Antibody variants against a Lactobacillales 3'-5' exonuclease

A phenylalanine on a loop of the target, a 3'-5' exonuclease from Lactobacillales, sits amid side chains from both chains of the starting antibody Fv. All structures and outcomes here are computed with a structural model, so they are plausible but untested by experiment.

Target: MKNKELIYWVDLTGPAVFDEIVRLTIMDINNNVLFNHTFNTKLVDWWYSDLNGIKPEETYNEQQFENYKNKIQTIFNHASKLITFNASTFFLEKQGINLINKQIIDLADPFRVAGDENDTIDNLCTYYGYKLPDNIYSRTGINYAKAINYCWHKMGSNRKA

Starting design: VH: QVQLVQSGAEVKKPGASVKVSCKASGYTFTDQSMHWVRQAPGQGLEWMGYISPFTGDTLYHQNFKDRVTMTRDTSISTAYMELSRLRSDDTAVYYCARINRKSGGNYAMDYWGQGTTVTVSS VL: DIVMSQSPSSLSASVGDRVTITCKSSQSLRVSLVGVYNLAWYQQKPGKSPKLLIYWASKLASGVPDRFSGSGSGTDFTLTISSLQPEDFATYYCQQLLNFVTFGQGTKLEIK

Computed backbone of the complex, before any changes:
Amino acid sequence: MKNKELIYWVDLTGPAVFDEIVRLTIMDINNNVLFNHTFNTKLVDWWYSDLNGIKPEETYNEQQFENYKNKIQTIFNHASKLITFNASTFFLEKQGINLINKQIIDLADPFRVAGDENDTIDNLCTYYGYKLPDNIYSRTGINYAKAINYCWHKMGSNRKA
Amino acid sequence: QVQLVQSGAEVKKPGASVKVSCKASGYTFTDQSMHWVRQAPGQGLEWMGYISPFTGDTLYHQNFKDRVTMTRDTSISTAYMELSRLRSDDTAVYYCARINRKSGGNYAMDYWGQGTTVTVSS
Amino acid sequence: DIVMSQSPSSLSASVGDRVTITCKSSQSLRVSLVGVYNLAWYQQKPGKSPKLLIYWASKLASGVPDRFSGSGSGTDFTLTISSLQPEDFATYYCQQLLNFVTFGQGTKLEIK
């Protein structure tokens, strides 16, 4: 009976095929945090460090993604629907997570279909009246996951489980 | 000065394996990803995969994943690509190329090795 | 994989001509967090390794003459040589690296 809906947020070292997940947050639709960790990537620098506010040295004492892989998989195995923003499943799958037969709902998709290049989490939040912390460097994965959950509820007033 | 120096040309029989080396200098080897690209005579560029020199993690293109192995030796700043079960259509020039992924980087193959010609003849 | 289609496959032009080569991707190359496009252009002369010309669709690589320029957005990109020189005889490739790495099939430029 795996009918749960989960929210996830991914921070990356960069946008390319060789980039890695540096932070993962998983939450249910009631804002209960199921997973929230930053990972040691063993990199000394990466392109997104100024954009996501996660500096390489802050990760040196963290565990690697591989150490959490089974726990992450178990959490996702309990869900049939995953809700996110601008988080391709490519990186999760590349790093060993099986998401076959999951429904992936990316809240950035309407922007892509419309060709709207204002496809940022900040613009989505502004549209639905949700306030993220102003300082991008103080934002957490939990801040983003809650924002996704809020906007998801606003988008579907008649969403039926 | 960034430089990628590859091993010399190889002539192989079908069914054999080839291992090409790529020695990096002029930058911190573990900071950048290393990619392998091949080019058959008269043809375009074909990406084979990459290796992270720091972690040793790899990703291979589907066309090669059953036959290619990418490794590295960080103590001598050298990446390796080995292709097994060679066929005549594996005859190509094999390049290593780094991608600059640091903050402010170009996210492109800014330096290439000189290429290694591998000839597979029946 | 993201398919990269170049046009034309080959062309001939005279020294001094303005030359345009196009590259079309099967999906958008936009990097949402930064609002840039991951699209690179390479020049390859016979018997030589490729050389980076343009990165992030429009940024000129170090040491590349300013007669080369790149433009475009979304799925449609252009490499322009404003005044063709004899040393520009080469094959040109576009490339993306957002979902695996793919190159266009190449455009061979011959100078008359």

Numbering is sequential along each chain. Binder residues are marked VH or VL, and unmarked residues are the target's. Each mutant is compared with the parent, the best design so far, which stays in place unless a mutant beats it.

1. What does VH Y50I + VH S103N do in CDR-H2 and CDR-H3? Prediction: The mutant comes out far behind. In the parent, VH Y50 lies against F18, while VH S103 only grazes D45, W46, W47 and D50. Losing the aromatic ring may be the cause, but the mutant cannot be placed reliably, so its contacts are unknown.

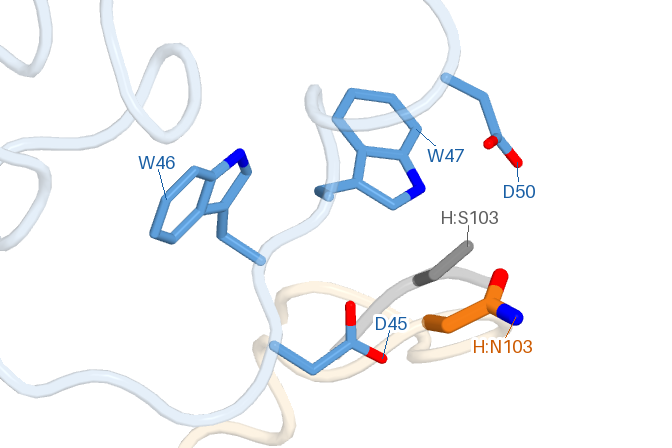
VH S103N is overlaid on the parent's pose near D45, W46, W47 and D50, with the old side chain gray, the new one orange and target residues blue. The close-ups each come from a single predicted structure, whose polar contacts are dashed; the text follows the consensus of the predictions, so the two can differ.

2. How does VH S103F fare with VL S32P in CDR-L1? Prediction: It is predicted to bind worse. VH F103 gains contact with W47, but VL P32 merely rests against N86, to which serine made a hydrogen bond. That loss, or proline's constraint on the loop, may outweigh the added packing.

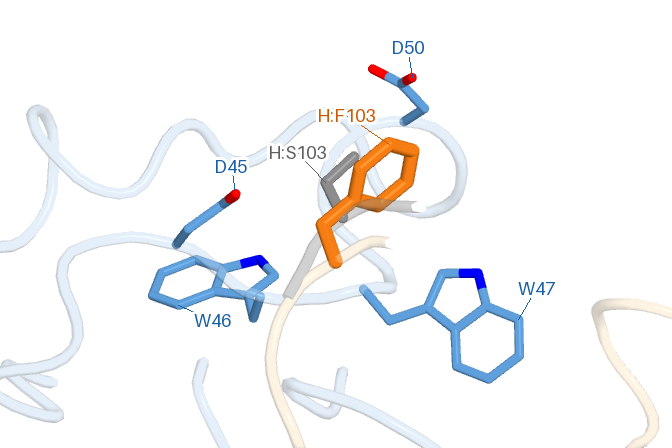
VH S103F is shown with D45, W46, W47 and D50.

3. What follows from VH S52L + VL V31I, in CDR-H2 and CDR-L1? Prediction: Predicted binding is improved, and both swaps are kept. VH L52 brushes F18 and E20, where serine had no steady contact. VL I31 keeps P15 and also reaches Y48, while VH Y50 gains a hydrogen bond to the V17 backbone. The larger nonpolar side chains probably fill spare room.

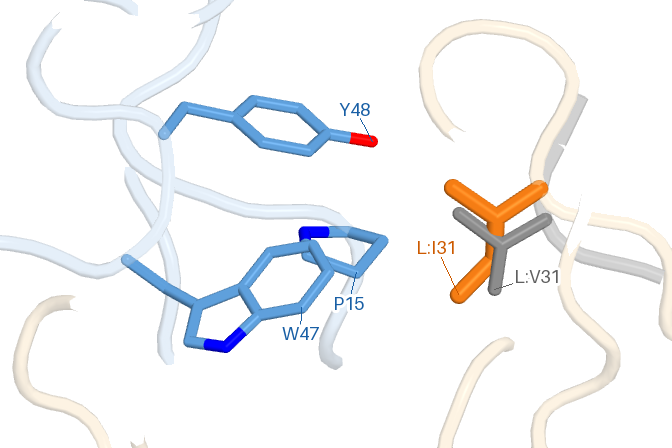
VL V31I is shown with P15, W47 and Y48.

4. What about VH S33I + VH Y107N, in CDR-H1 and CDR-H3? Prediction: This mutant is far inferior by the score. In the parent, VH S33 touches F18, and VH Y107 covers P15, A16, F18 and W47 while hydrogen bonding to D19. No dependable pose emerges afterward, so crowding at F18 and loss of the broad ring are only possible explanations.

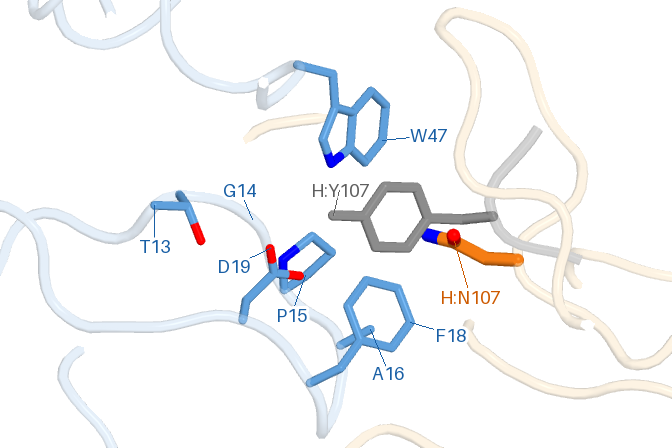
VH Y107N appears among P15, A16, F18, D19 and W47.

5. Where does VH T55N + VL L97V + VL F100W, in CDR-H2 and CDR-L3, rank? Prediction: It comes out ahead and becomes the parent. VL W100 packs against the helix residue F90, whereas phenylalanine only skimmed V17. VL V97 trades contact with A16 for a backbone hydrogen bond to V17, and VH N55 stays at the fringe near K42. The new aromatic contact may help offset polar bonds lost by CDR-H3.

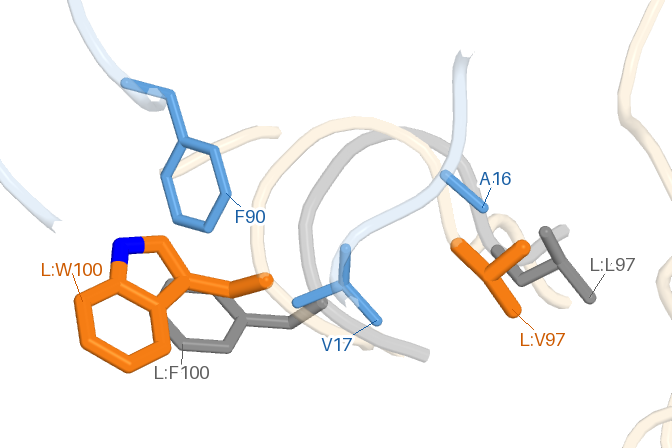
VL L97V and VL F100W are shown with A16, V17 and F90.

6. What does VL V34M do alone in CDR-L1? Prediction: The mutant is predicted to bind more tightly, and the swap is carried forward. Valine met only W47, while methionine spans W47 and Y48, its flexible chain apparently fitting both rings. Elsewhere, VH Y107 gains a hydrogen bond to W47, and VH Y50 loses those to V17 and K94.

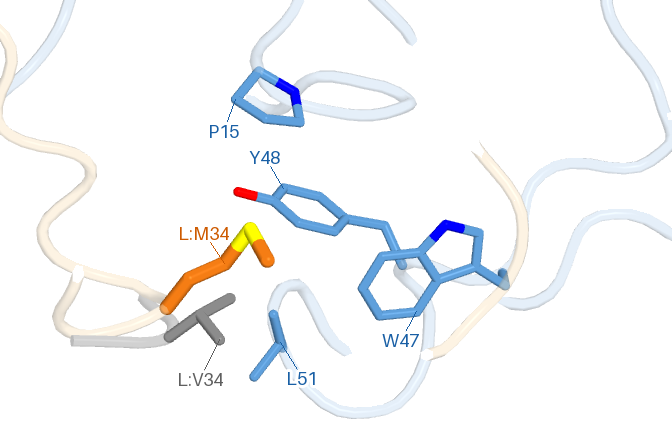
VL V34M appears beside P15, W47, Y48 and L51.

7. How does VH Y50F + VL S28Q + VL M34F compare? Prediction: Predicted binding is greatly reduced. VH F50 keeps V17 and F18, but VL Q28 gives up R112, and VL F34 leaves W47 for G14, P15 and L51 while retaining Y48. VL S32 also loses hydrogen bonds to N86 and the D119 backbone, suggesting that CDR-L1 is displaced.

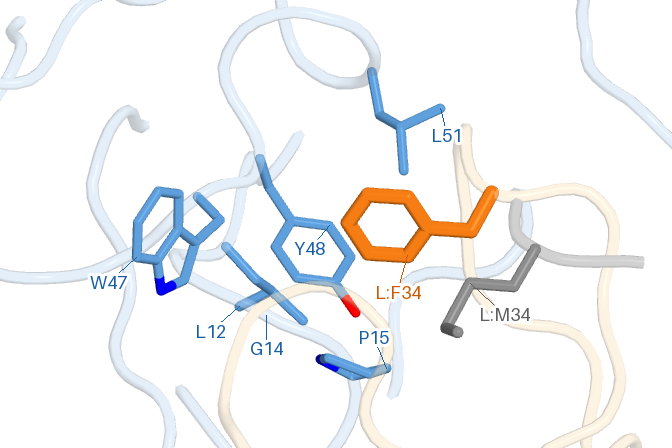
VL M34F is shown with G14, P15, W47, Y48 and L51.

8. What happens with VL L98D in CDR-L3? Prediction: It is predicted to bind much more weakly. Leucine rests on P15, whereas aspartate hardly reaches P15, A16 or V17, and VL V101 loses V17 too. This nonpolar stretch probably offers a charged group nothing in return for shedding water.

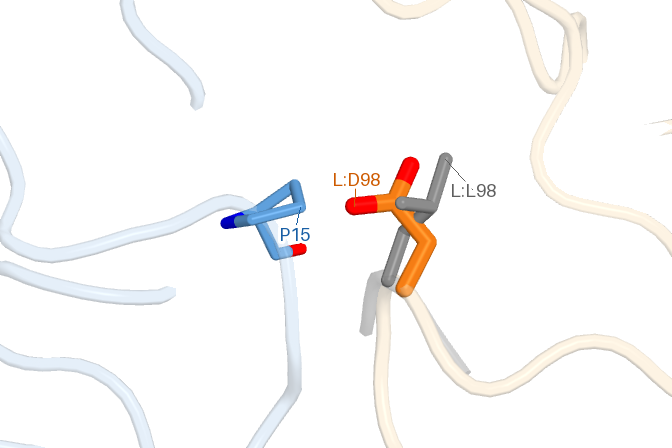
VL L98D appears next to P15.

9. What is the effect of VH D57Q + VH Y107L + VL M34W? Prediction: The mutant falls behind the parent. In CDR-H2, VH Q57 loses the salt bridge to K42. VH L107 keeps P15, A16 and F18, and VL W34 meets P15, Y48 and L51, but both let go of W47. Any of these losses could contribute.

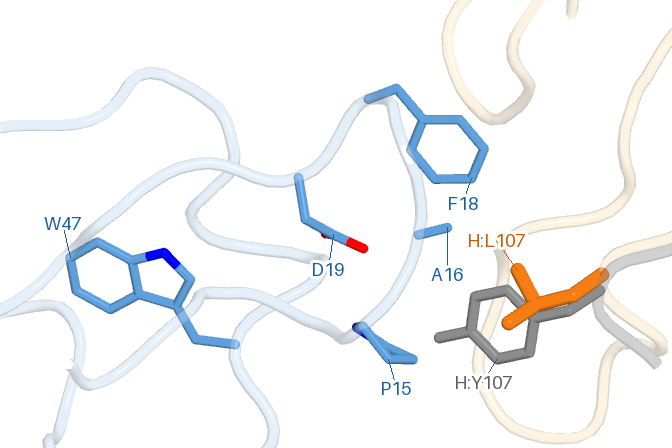
VH Y107L is shown with P15, A16, F18, D19 and W47.

10. And VH D57W + VL L33G? Prediction: By the score, it is far inferior. VH W57 exchanges the K42 salt bridge for contact with E20 and Q95, while VL G33 has no side chain to replace leucine against Y48 and L51. The new packing seems a poor substitute, though the two swaps cannot be judged separately.

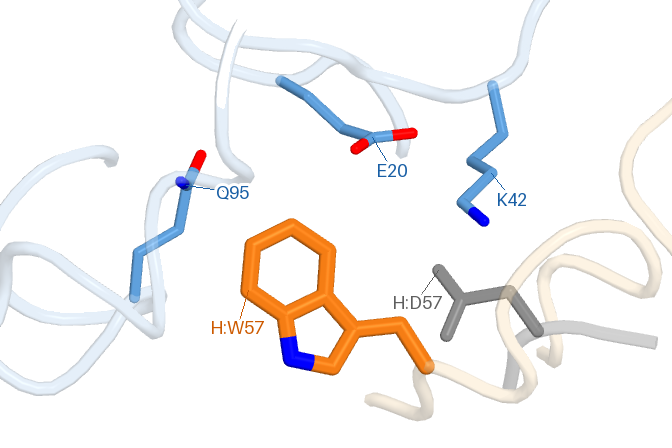
VH D57W appears with E20, K42 and Q95.

11. What does VL L33R do in CDR-L1? Prediction: Predicted binding is essentially unchanged, so the parent stays. Arginine preserves contact with Y48 and L51 and adds W9, a salt bridge to D11 and a hydrogen bond to the L51 backbone. The cost of confining a flexible, charged side chain may cancel these gains.

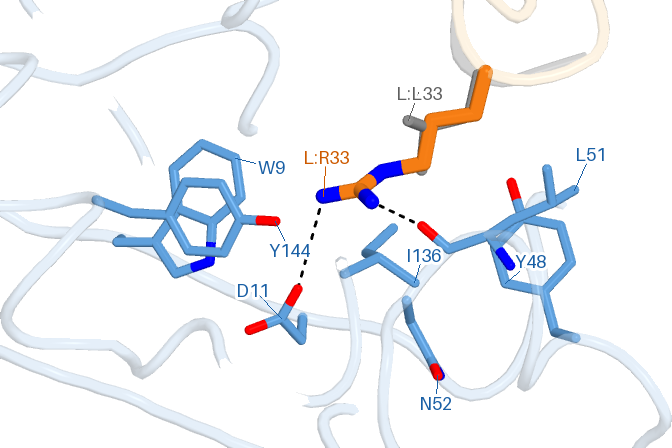
VL L33R is shown with W9, D11, Y48 and L51.

12. How does VH Y107I + VL S32H fare? Prediction: It is predicted to bind worse. VL H32 still hydrogen bonds to N86 and D119, though no longer to the D119 backbone. VH I107 retains only P15, losing A16, F18 and W47, which looks like the greater cost.

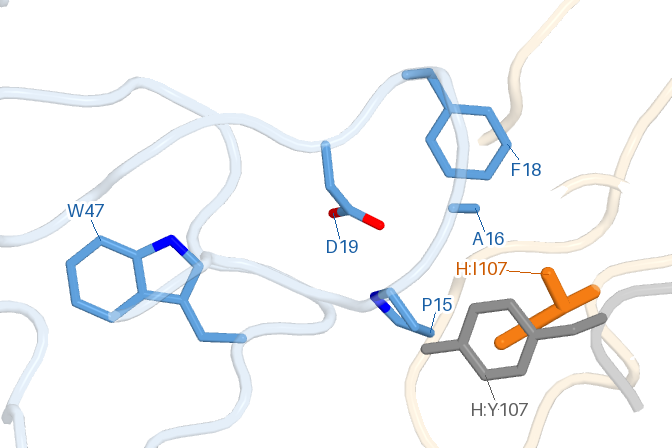
VH Y107I appears among P15, A16, F18, D19 and W47.

13. What comes of VL L33E? Prediction: The mutant is about level with the parent and is not kept. Glutamate loses Y48 but holds L51. Since either charge is tolerated, a side chain long enough to reach L51 may be all this position needs.

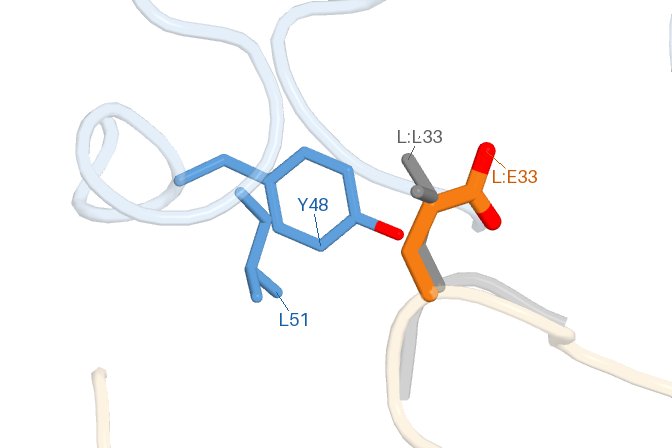
VL L33E is shown with Y48 and L51.

14. Where does VH N106Q + VL R30W, in CDR-H3 and CDR-L1, rank? Prediction: It is superior by the score and becomes the parent. VL R30 lay against E117 and formed a salt bridge with D119. VL W30 instead covers the helix residues D116 and E117 and hydrogen bonds to D119 and the D116 backbone, while VL Y37 and VL G74 gain bonds to D116. VH position 106 makes no steady contact before or after, so tryptophan is the likelier contributor, although no mutant isolates it.

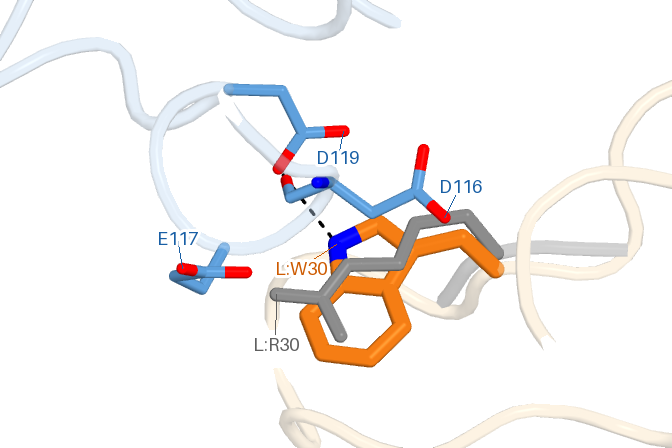
VL R30W appears beside D116, E117 and D119.

15. What does VL W100E do in CDR-L3? Prediction: Predicted binding is reduced. Tryptophan packed against F90, whereas glutamate only grazes F90 and V17, and VL V101 slips off V17. This single swap suggests that the F90 patch prefers a large nonpolar partner.

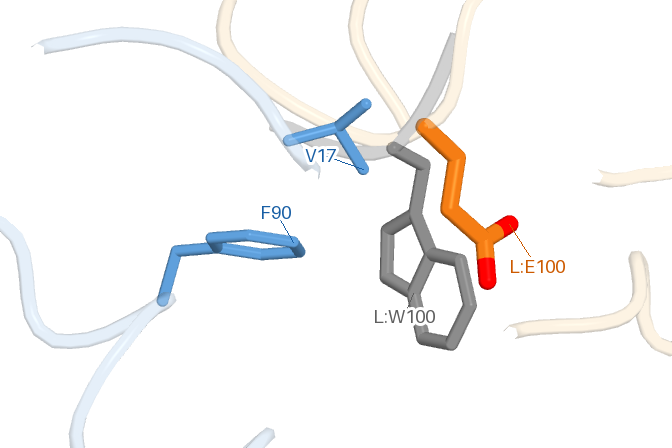
VL W100E is shown with V17 and F90.

16. How does VH S33A + VH Y107D compare? Prediction: It comes out far behind. VH A33 still touches F18, but VH D107 loses F18 and W47 and only skims P15, A16 and Y48. A short, charged side chain probably cannot stand in for tyrosine on this largely nonpolar surface.

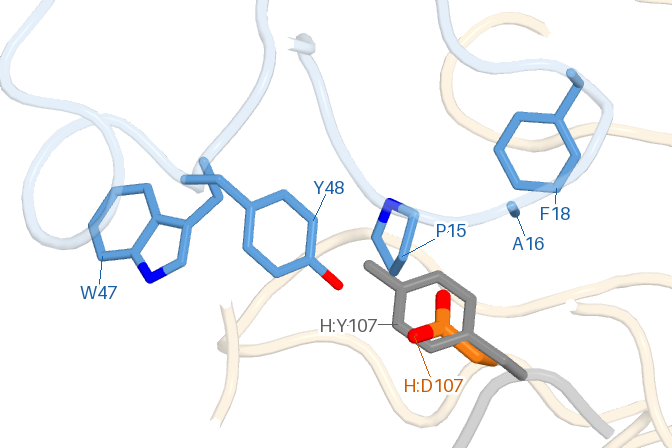
VH Y107D appears with P15, A16, F18, W47 and Y48.

The best design overall is mutant 14, which carries VH S52L + VH T55N + VH N106Q + VL R30W + VL V31I + VL V34M + VL L97V + VL F100W. It is predicted to bind far better than the start, with a confidently modelled interface.

Final design: VH: QVQLVQSGAEVKKPGASVKVSCKASGYTFTDQSMHWVRQAPGQGLEWMGYILPFNGDTLYHQNFKDRVTMTRDTSISTAYMELSRLRSDDTAVYYCARINRKSGGQYAMDYWGQGTTVTVSS VL: DIVMSQSPSSLSASVGDRVTITCKSSQSLWISLMGVYNLAWYQQKPGKSPKLLIYWASKLASGVPDRFSGSGSGTDFTLTISSLQPEDFATYYCQQVLNWVTFGQGTKLEIK

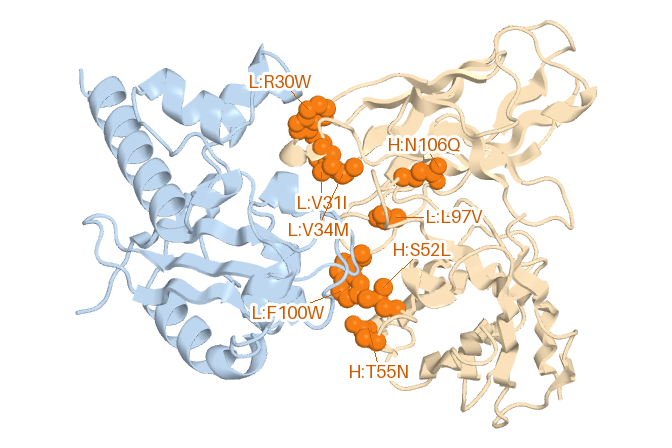
The whole final complex shows the target in pale blue, the binder in pale orange and side chains that differ from the start as orange spheres.

The predictions favor nonpolar cover for the target loop from P15 to F18, supplied by VH Y50, VH L52, VH Y107, VL I31 and VL L98. They also favor a flexible methionine at VL 34 across W47 and Y48, and tryptophan at VL 100 against F90. Around this core, the preferred design pairs acidic VH D57 with K42, the small polar VL S32 with N86 and D119, and aromatic VL W30 with D116 and E117. VL 33 accepts leucine or a long side chain of either charge.

The clearest things to avoid are acidic residues at VL 98 and VL 100. Every mutant that replaces VH Y50, VH D57, VH Y107 or VL S32, or puts an aromatic ring at VL 34 or glycine at VL 33, is also predicted to bind worse, though each of those swaps comes with others.